# Reshaping a minibinder against an azoreductase

An isoleucine on one of the target's strands lay at the heart of this site. The starting binder reached it from two directions, with a strand hydrogen-bonded to its backbone and a helix resting against its side chain. The target was an FMN-dependent NADH-azoreductase from Pseudomonadota, possibly just one domain of it, and the binder was a 63-residue minibinder. Nothing here was measured at the bench: all structures and binding effects were computed.

Target sequence: MEDAPLHLSPSHLAVFQGAAPPSAELGQDIAQGGVYIDELFAADLIIIGAPMYNFSIPSQLKGWLDRVLVAGRTFRYTEQGPEGLLPKGKKVFIVSTRGGVYTGNSPVAALDHQEGLLTAALHLIGLSDVTFVRAEGLALGEDAKAAALTQAKLAIGAIAA

Starting binder: SEEREKAKKEAKALLKKAFKNPNPPIILPISKKIKLEAFKAIVEFIVEYLENGDPEFAKKLRN

Computed backbone of the complex, before any changes:
């Protein structure tokens, strides 16, 4: 069972740019990031659980993102801008849950900093086939919660091979 | 049915892998060999887990 990655730090960035790791612990943590990247290259399908925490993604999910967005490994700079390096054809399914409702004509839609962040980060590395399986309104009472779960199950039922 | 029971077994194996890292996030890389119904079962379970998870996780959803 593996622990969450350490927070991205200036020492991590220095190592990504060619410095030797300053400690065995940081070296092991950098190696763990490489494992995350290897898993992405090998996978055909990726499921991400993304509950909304404070309008955004959980800190551990951000920690994972910080380790898979690596220039020279998962994207590269070109004259036309960054280009993702992951092979085409991979599919990502994000289970997006939230206590409130942020889609449709919601008056708080602009406060959703969860799904846009995930989409931008995944697109950067070449993961453009992203499907959100949403459950919203989970904190708005039992009827709203039941409706949210029904909608999520309908979306899941519609997933094609 | 036999096909449904096989799909359940596949879903359970992948869920054990997901819960090796019990704190959010859940990141589950999957090969294309998975049966569609097993894949759907995993996604459904994750929806239910995030909706009903342990009490400490539920506190984080109050925002």
């Amino acid at each position: 069972m593996e622990d969450a990655p350490l927070h991205l730090s200036p020492s991590h960035l220095a190592v990504f740019q060619g410095a030797a790791p300053p400690s065995a612990e940081l070296g092991q943590d950098i190696a763990q990031g490489g494992v995350y990247i290897d898993e992405l290259f090998a996978a055909d399908l990726i499921i991400i659980g993304a509950p909304m925490y404070n309008f955004s993604i959980p800190s551990q999910l951000k920690g994972w993102l910080d380790r898979v967005l690596v220039a020279g490994r998962t994207f590269r700079y070109t004259e036309q801008g960054p280009e993702g390096l992951l092979p085409k054809g991979k599919k990502v399914f994000i289970v997006s849950t939230r206590g409130g409702v942020y889609t449709g004509n919601s008056p708080v839609a602009a406060l959703d900093h969860q799904e846009g962040l995930l989409t931008a980060a995944l697109h950067l590395i070449g993961l453009s086939d992203v499907t959100f399986v949403r459950a919203e309104g989970l904190a708005l009472g039992e009827d709203a919660k039941a409706a949210a779960l029904t909608q999520a199950k309908l979306a899941i039922g519609a997933i094609a091979a | 049915s036999e096909e449904r029971e096989k799909a359940k077994k596949e879903a359970k194996a992948l869920l054990k892998k997901a819960f090796k890292n019990p704190n959010p996030p859940i990141i589950l890389p999957i090969s294309k060999k998975i049966k569609l119904e097993a894949f759907k079962a995993i996604v459904e379970f994750i929806v239910e887990y995030l909706e009903n998870g342990d009490p400490e996780f539920a506190k984080k959803l109050r925002n």

That isoleucine was the target's Ile47. The binder's strand and adjoining loop ran along the target from Asp44 to Gly49, while its second helix covered Ile47, Phe93 and Val95 and reached the target helix bearing Lys153 and Ile156. Each candidate was made from the best design so far, the working design, and compared with it.

## I26L

The first swap, I26L, was predicted to leave binding about the same. Binder position 26 sat in the loop leading into the strand. Both isomers lay against the target's Gly49 and made a backbone hydrogen bond to it, a bond that requires no particular side chain. Elsewhere, binder Glu44 traded its salt bridge to target Lys153 for contact with Ile156. The starting binder remained the working design.

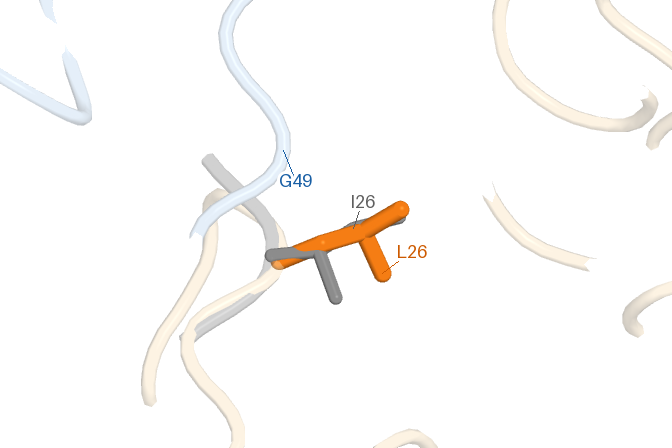
The I26L swap beside target Gly49, with the old side chain in gray, the new one in orange and the target in blue. Each close-up shows one of several predicted models, with close polar atoms joined by dashes; the text follows the consensus of the predictions, so the two can differ.

## I30K + K60I

Together, I30K + K60I were computed to be unfavorable. Ile30, on the binder's strand, had hydrogen-bonded through its backbone to target Asp44 and Leu45 and nestled against Leu45 and Ile47. Lys60, in the binder's third helix, had no consistent partner. This candidate could not be placed reliably on the target, so its contacts were unknown. Putting a charge against hydrophobic side chains was a plausible cost, but the swaps were not tested separately. Neither was kept.

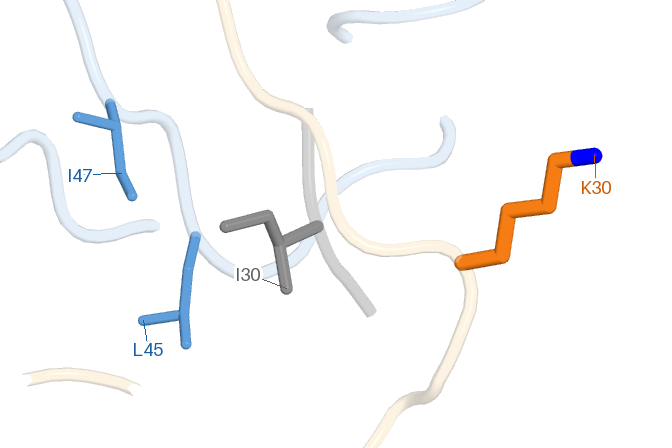
I30K, overlaid on the earlier design's pose, near target Leu45 and Ile47.

## K20P + I27F + K32E

The predicted effect of K20P + I27F + K32E was negative. On the binder's strand, Ile27 had touched target Ile48 and Trp64, and the larger phenylalanine also reached Leu40 and Ile46. In the following loop, Lys32 had rested on target Asp44 and hydrogen-bonded to it through the backbone, whereas glutamate made no lasting contact, perhaps because like charges repel. Position 20, in the first helix, only grazed target Glu2 either way, though proline can strain a helix. The ring's wider reach did not add up to a better candidate, and all three swaps were dropped.

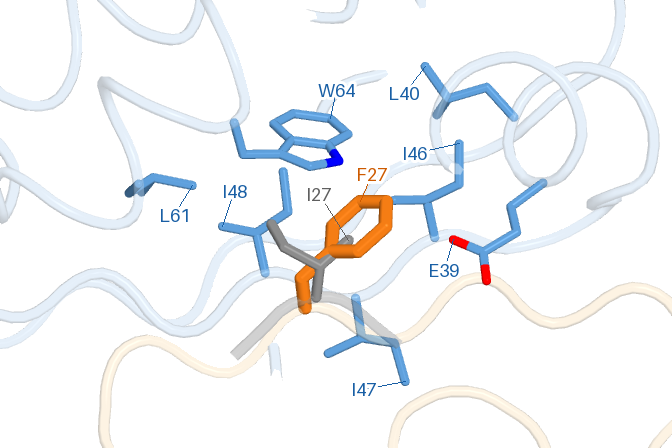
I27F among target residues including Leu40, Ile46, Ile48 and Trp64.

## P24L + V43L

With P24L + V43L, the candidate was predicted to bind better. Pro24, in the loop before the binder's strand, had merely brushed target Gln60, while leucine lay along the target's N-terminus from Met1 to Ala4. In the second helix, Val43 had met target Ile47, Val133 and Ile156, and leucine exchanged Val133 for Phe93. Binder Lys32 let go of target Asp44, and binder Leu28 lost its side-chain contact with Ile47. The added hydrophobic surface may have outweighed those losses, although neither leucine could take the credit alone. This became the working design.

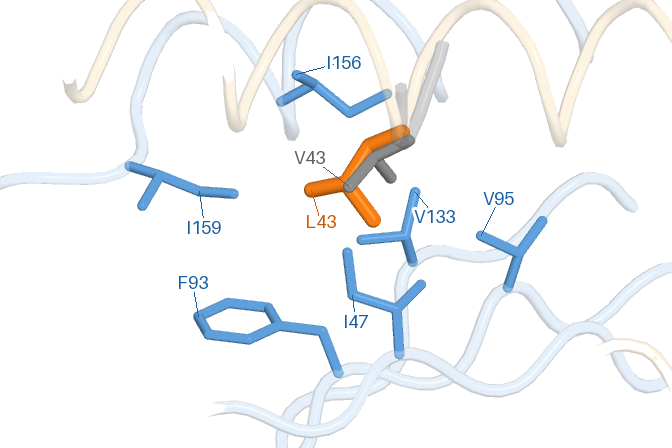
V43L with surrounding target residues, including Ile47, Phe93, Val133 and Ile156.

## L14I

L14I was predicted to improve binding. Position 14 belonged to the binder's first helix, and neither residue there kept any regular contact with the target. The differences appeared elsewhere: binder Asn21 hydrogen-bonded to the backbone of target Glu2 and Lys32 returned to Asp44, while Leu24 and Pro25 left target Met1. A subtle repacking within the binder was possible, but the contacts gave no direct explanation. Ile14 was carried forward.

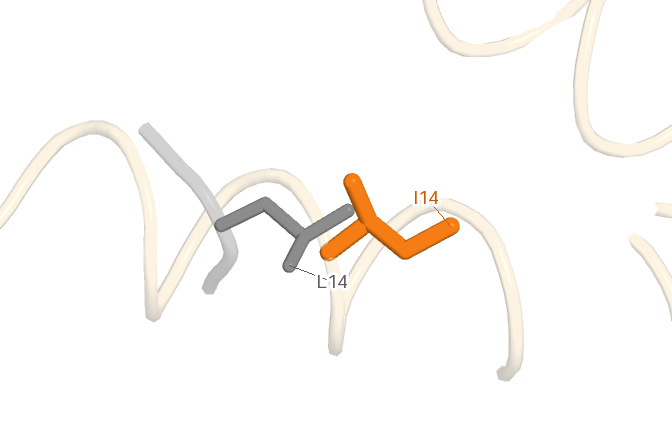
L14I, with no target residue close enough to be drawn.

## A13E

For A13E, the predicted effect was neutral. This neighboring position in the first helix also stood clear of the target, as alanine or as glutamate. Both residues suit a helix, and the new charge apparently had nothing across the interface to attract or repel. The working design kept its alanine.

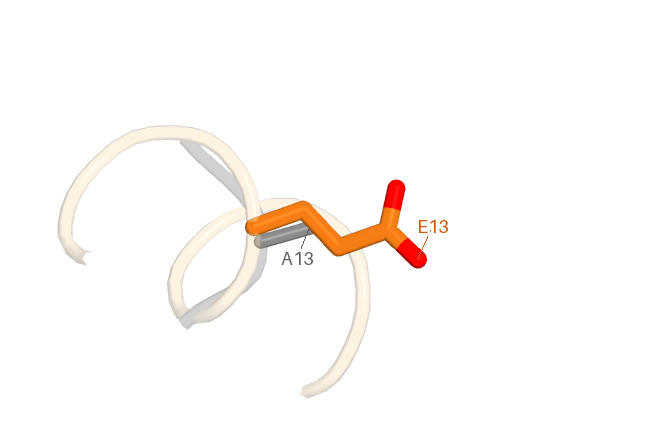
A13E, with no target residue within drawing range.

## I26M

Back in the binder's loop, I26M was predicted to impair binding. Methionine preserved both the backbone hydrogen bond and the packing with target Gly49, and the adjacent binder Pro25 even picked up target Trp64. A more flexible side chain may have cost more to hold in place, but the contacts did not account for the decline. Ile26 stayed.

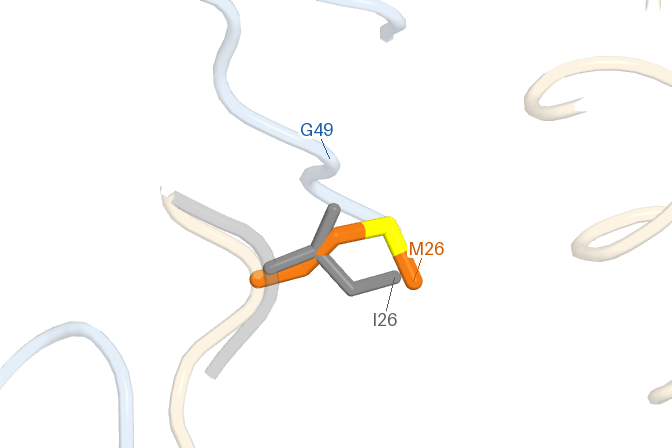
I26M next to target Gly49.

## I34V

I34V was computed to be neither favorable nor unfavorable. Ile34, in the loop between the binder's strand and second helix, had only skimmed target Leu45. Valine, one carbon smaller, lost even that. So marginal a contact was presumably worth little, and the working design was unchanged.

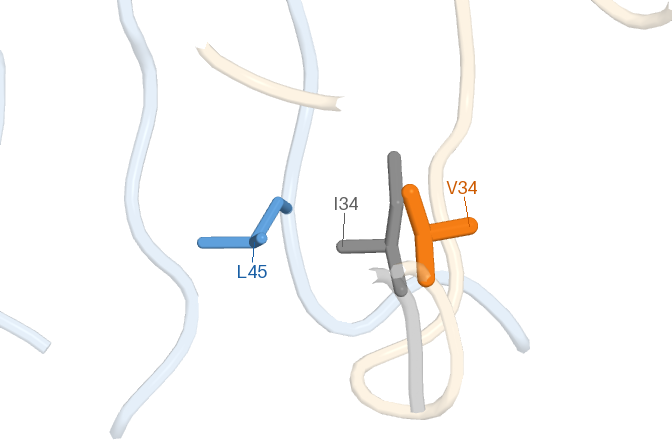
I34V near target Leu45.

## I30S + F39P + L50R

The combination I30S + F39P + L50R was predicted to bind far worse. On the binder's strand, serine lost Ile30's packing on target Leu45 and Ile47, and its backbone bonded to Ala42 instead of Asp44 and Leu45. In the second helix, Phe39 had spanned target Leu45, Ile47 and Phe93, but proline reached only Leu45. Further along, Leu50 had sat against target Gly49, Pro51, Val95 and Thr97, a patch that arginine hardly touched.

The whole binder shifted, and its Leu24 left the target's N-terminus for Trp64. Removing three hydrophobic anchors while putting proline into a helix probably undermined the fit, though the blame could not be divided. The candidate was discarded.

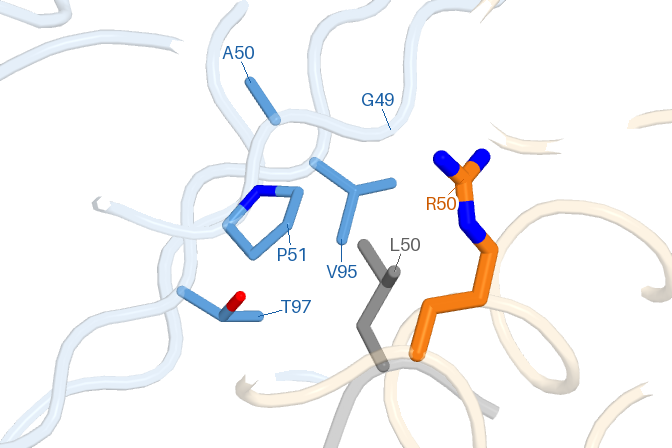
L50R beside target Gly49, Ala50, Pro51, Val95 and Thr97.

## P29Y + I34W + E44I

P29Y + I34W + E44I had a negative predicted effect. On the binder's strand, Pro29 had touched target Glu39, and tyrosine added Leu40, Ala43 and a hydrogen bond to Trp64. Tryptophan at loop position 34 found no stable partner, while isoleucine at helix position 44 met target Lys153 and Ile156 just as glutamate had.

Meanwhile, binder Ile27 moved from target Ile48 to Leu61, and binder Leu43 lost Phe93. The extra bulk may have disturbed the fit, and isoleucine offered no charge to complement the target's lysine. None of these swaps was retained.

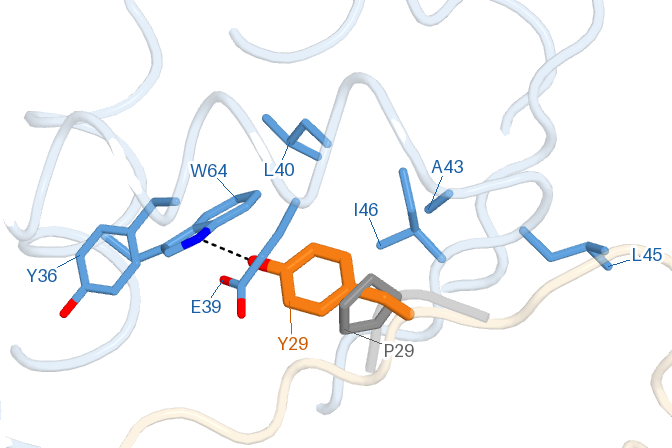
P29Y among target residues including Glu39, Leu40, Ala43 and Trp64.

## N23D + P29A + G53K

N23D + P29A + G53K was computed to be favorable. At binder loop position 23, aspartate brushed target Gln60 as lightly as asparagine had. Alanine kept Pro29's contact with target Glu39, and the new lysine, in the loop after the second helix, just grazed target Tyr53, which glycine had not reached.

More happened nearby. Binder Lys17 formed a salt bridge with target Glu2 as Asn21 lost its bond there, Pro25 regained target Met1, and Ile27 moved from target Ile48 to Leu61. Alanine has the backbone NH that proline lacks and may have let the strand settle, but no candidate isolated that swap. All three entered the working design.

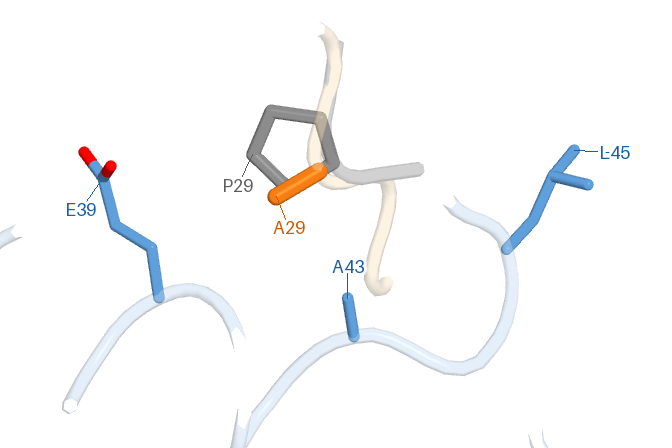
P29A near target Glu39, Ala43 and Leu45.

## I26T

The I26T candidate was predicted to bind worse. In the working design, binder Ile26 now held target Gly49 only through the backbone. Threonine kept that bond and restored side-chain contact, while binder Lys17 lost its salt bridge to target Glu2 and binder Glu51 gained one to Lys145. Leucine had been tolerated here and methionine had not, so polarity alone could not explain the pattern, and neither did the local contacts. Isoleucine was retained.

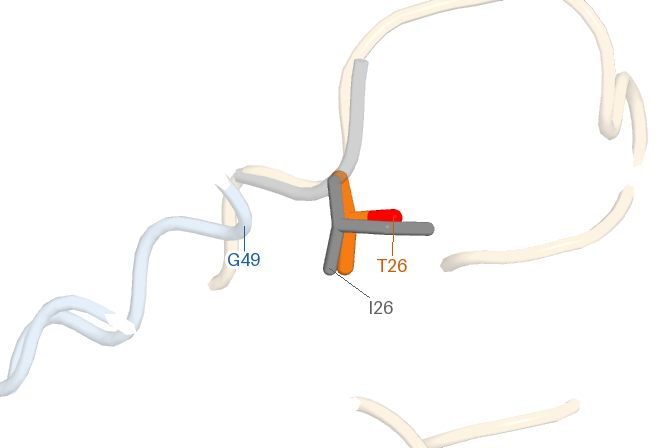
I26T alongside target Gly49.

## K40W

K40W was computed to be unfavorable. From the binder's second helix, Lys40 had lain across target Ile156, Gly157 and Ile159, hydrogen-bonding to the backbone of the latter two. That was the end of a target helix, where free carbonyl groups welcome a positive charge.

Tryptophan bonded to the backbone of Ile156 and Ile159 but no longer packed against Ile159, and binder Leu43 lost target Phe93. A rigid, neutral ring seemed a poorer cap than a flexible, charged chain. The working design kept Lys40.

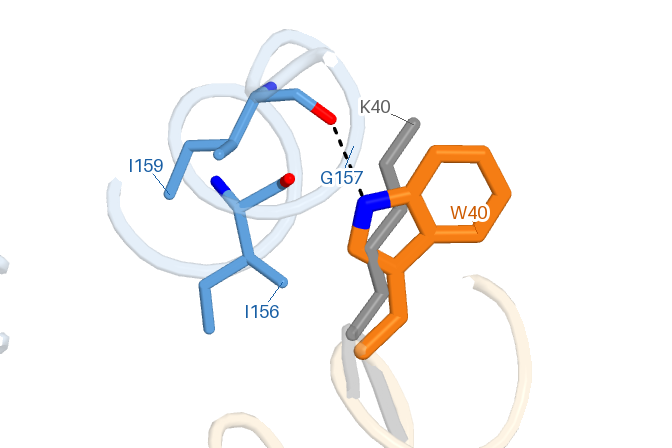
K40W at target Ile156, Gly157 and Ile159.

## L28W

L28W was predicted to impair binding severely. Leu28, in the middle of the binder's strand, had engaged target Ile47 through both backbone and side chain. Tryptophan kept the hydrogen bond but lost the packing, and binder Ile34 came away from target Leu45. The ring was probably too large for the space where the binder's strand and helix converged on Ile47. Leucine remained.

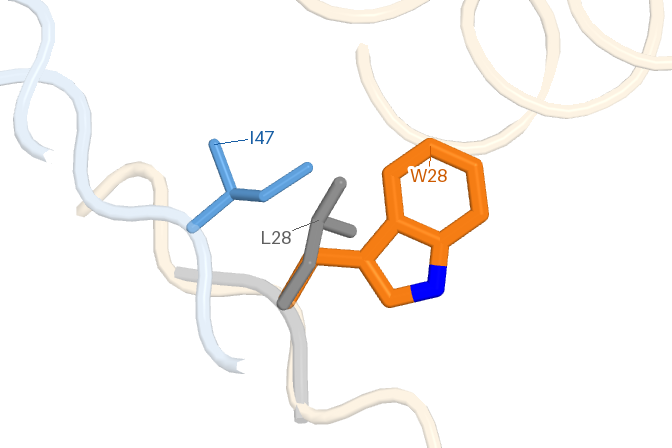
L28W next to target Ile47.

## K40E + L43I

For K40E + L43I, both in the binder's second helix, the predicted effect was strongly negative. Glutamate touched only target Ile156 and lost lysine's hydrogen bonds to the backbone of Gly157 and Ile159. A carboxylate cannot donate such bonds, and its charge is ill suited to that end of a helix. Isoleucine at 43 held target Ile47 and Ile156 but exchanged Phe93 for Val95. The result fitted a preference for lysine at 40, though either swap could have contributed. Both were set aside.

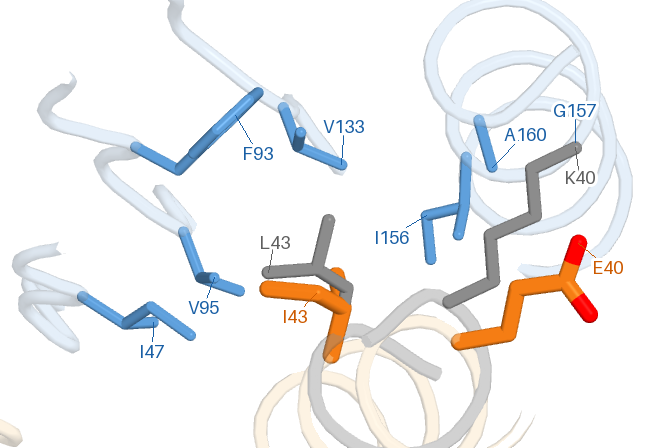
L43I and K40E among target residues including Ile47, Phe93, Val95, Ile156 and Gly157.

## P25L + I26V + I42V

P25L + I26V + I42V was computed to be highly unfavorable. In the binder's loop, leucine met target Met1, Gln60 and Leu61 as proline had, and Val26 kept the backbone bond to Gly49 while also packing on it. Helix position 42 stayed on the fringe of target Ile47.

The losses were elsewhere: binder Lys17 parted from target Glu2, and Leu24 from Glu2 and Ala4. Proline's rigidity may have held the loop against the target's N-terminus, but that was not tested alone. The working design stood.

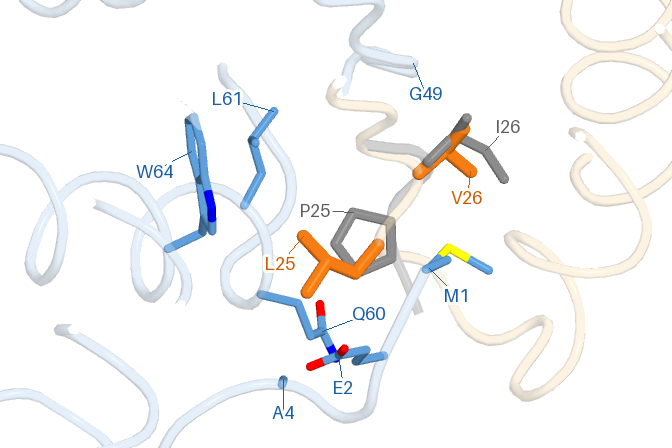
P25L and I26V near target residues including Met1, Glu2, Gly49, Gln60 and Leu61.

## The resulting design

The best design overall carried L14I + N23D + P24L + P29A + V43L + G53K. It was predicted to bind far better than the starting binder, and its interface was modelled with confidence.

Final binder: SEEREKAKKEAKAILKKAFKNPDLPIILAISKKIKLEAFKAILEFIVEYLENKDPEFAKKLRN

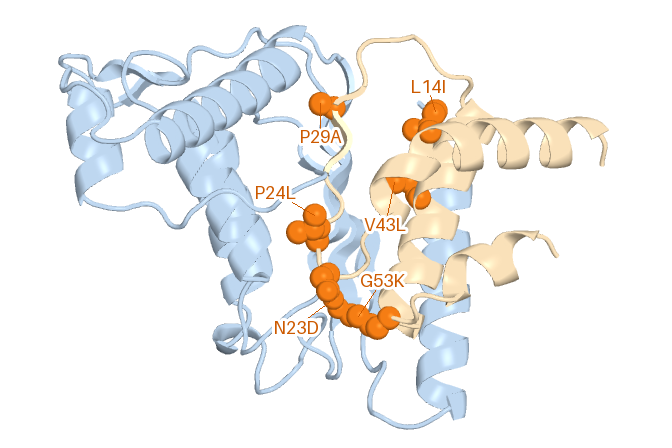
The final complex, with the target in pale blue, the binder in pale orange and side chains that differ from the start as orange spheres.

## What this target wanted

The predictions favored a binder whose backbone paired with the target from Asp44 to Gly49, through binder positions 26, 28 and 30. Around that pairing they favored well-fitted hydrophobic side chains: Leu28, Ile30, Phe39 and Leu43 over the target's Leu45, Ile47 and Phe93, followed by Ile46, Val47 and Leu50 around target Val95. Leucine rather than tryptophan at 28 was the clearest single lesson, while the other anchors were changed only in groups or not at all.

At the edges, the favored binder had Lys40 capping the target helix at Gly157 and Ile159, Glu48 paired with target Lys153, and Lys17 with target Glu2. Its Leu24, Pro25 and Ile27 covered the target's N-terminus, Leu61 and Trp64, with a small alanine at 29. Binder positions 13 and 34 tolerated the modest changes tried.

The predictions argued against oversized rings at 28 and 40, methionine or threonine at 26, and combinations that put polar residues or proline in place of the hydrophobic anchors. Extra contacts alone were no guarantee of better predicted binding.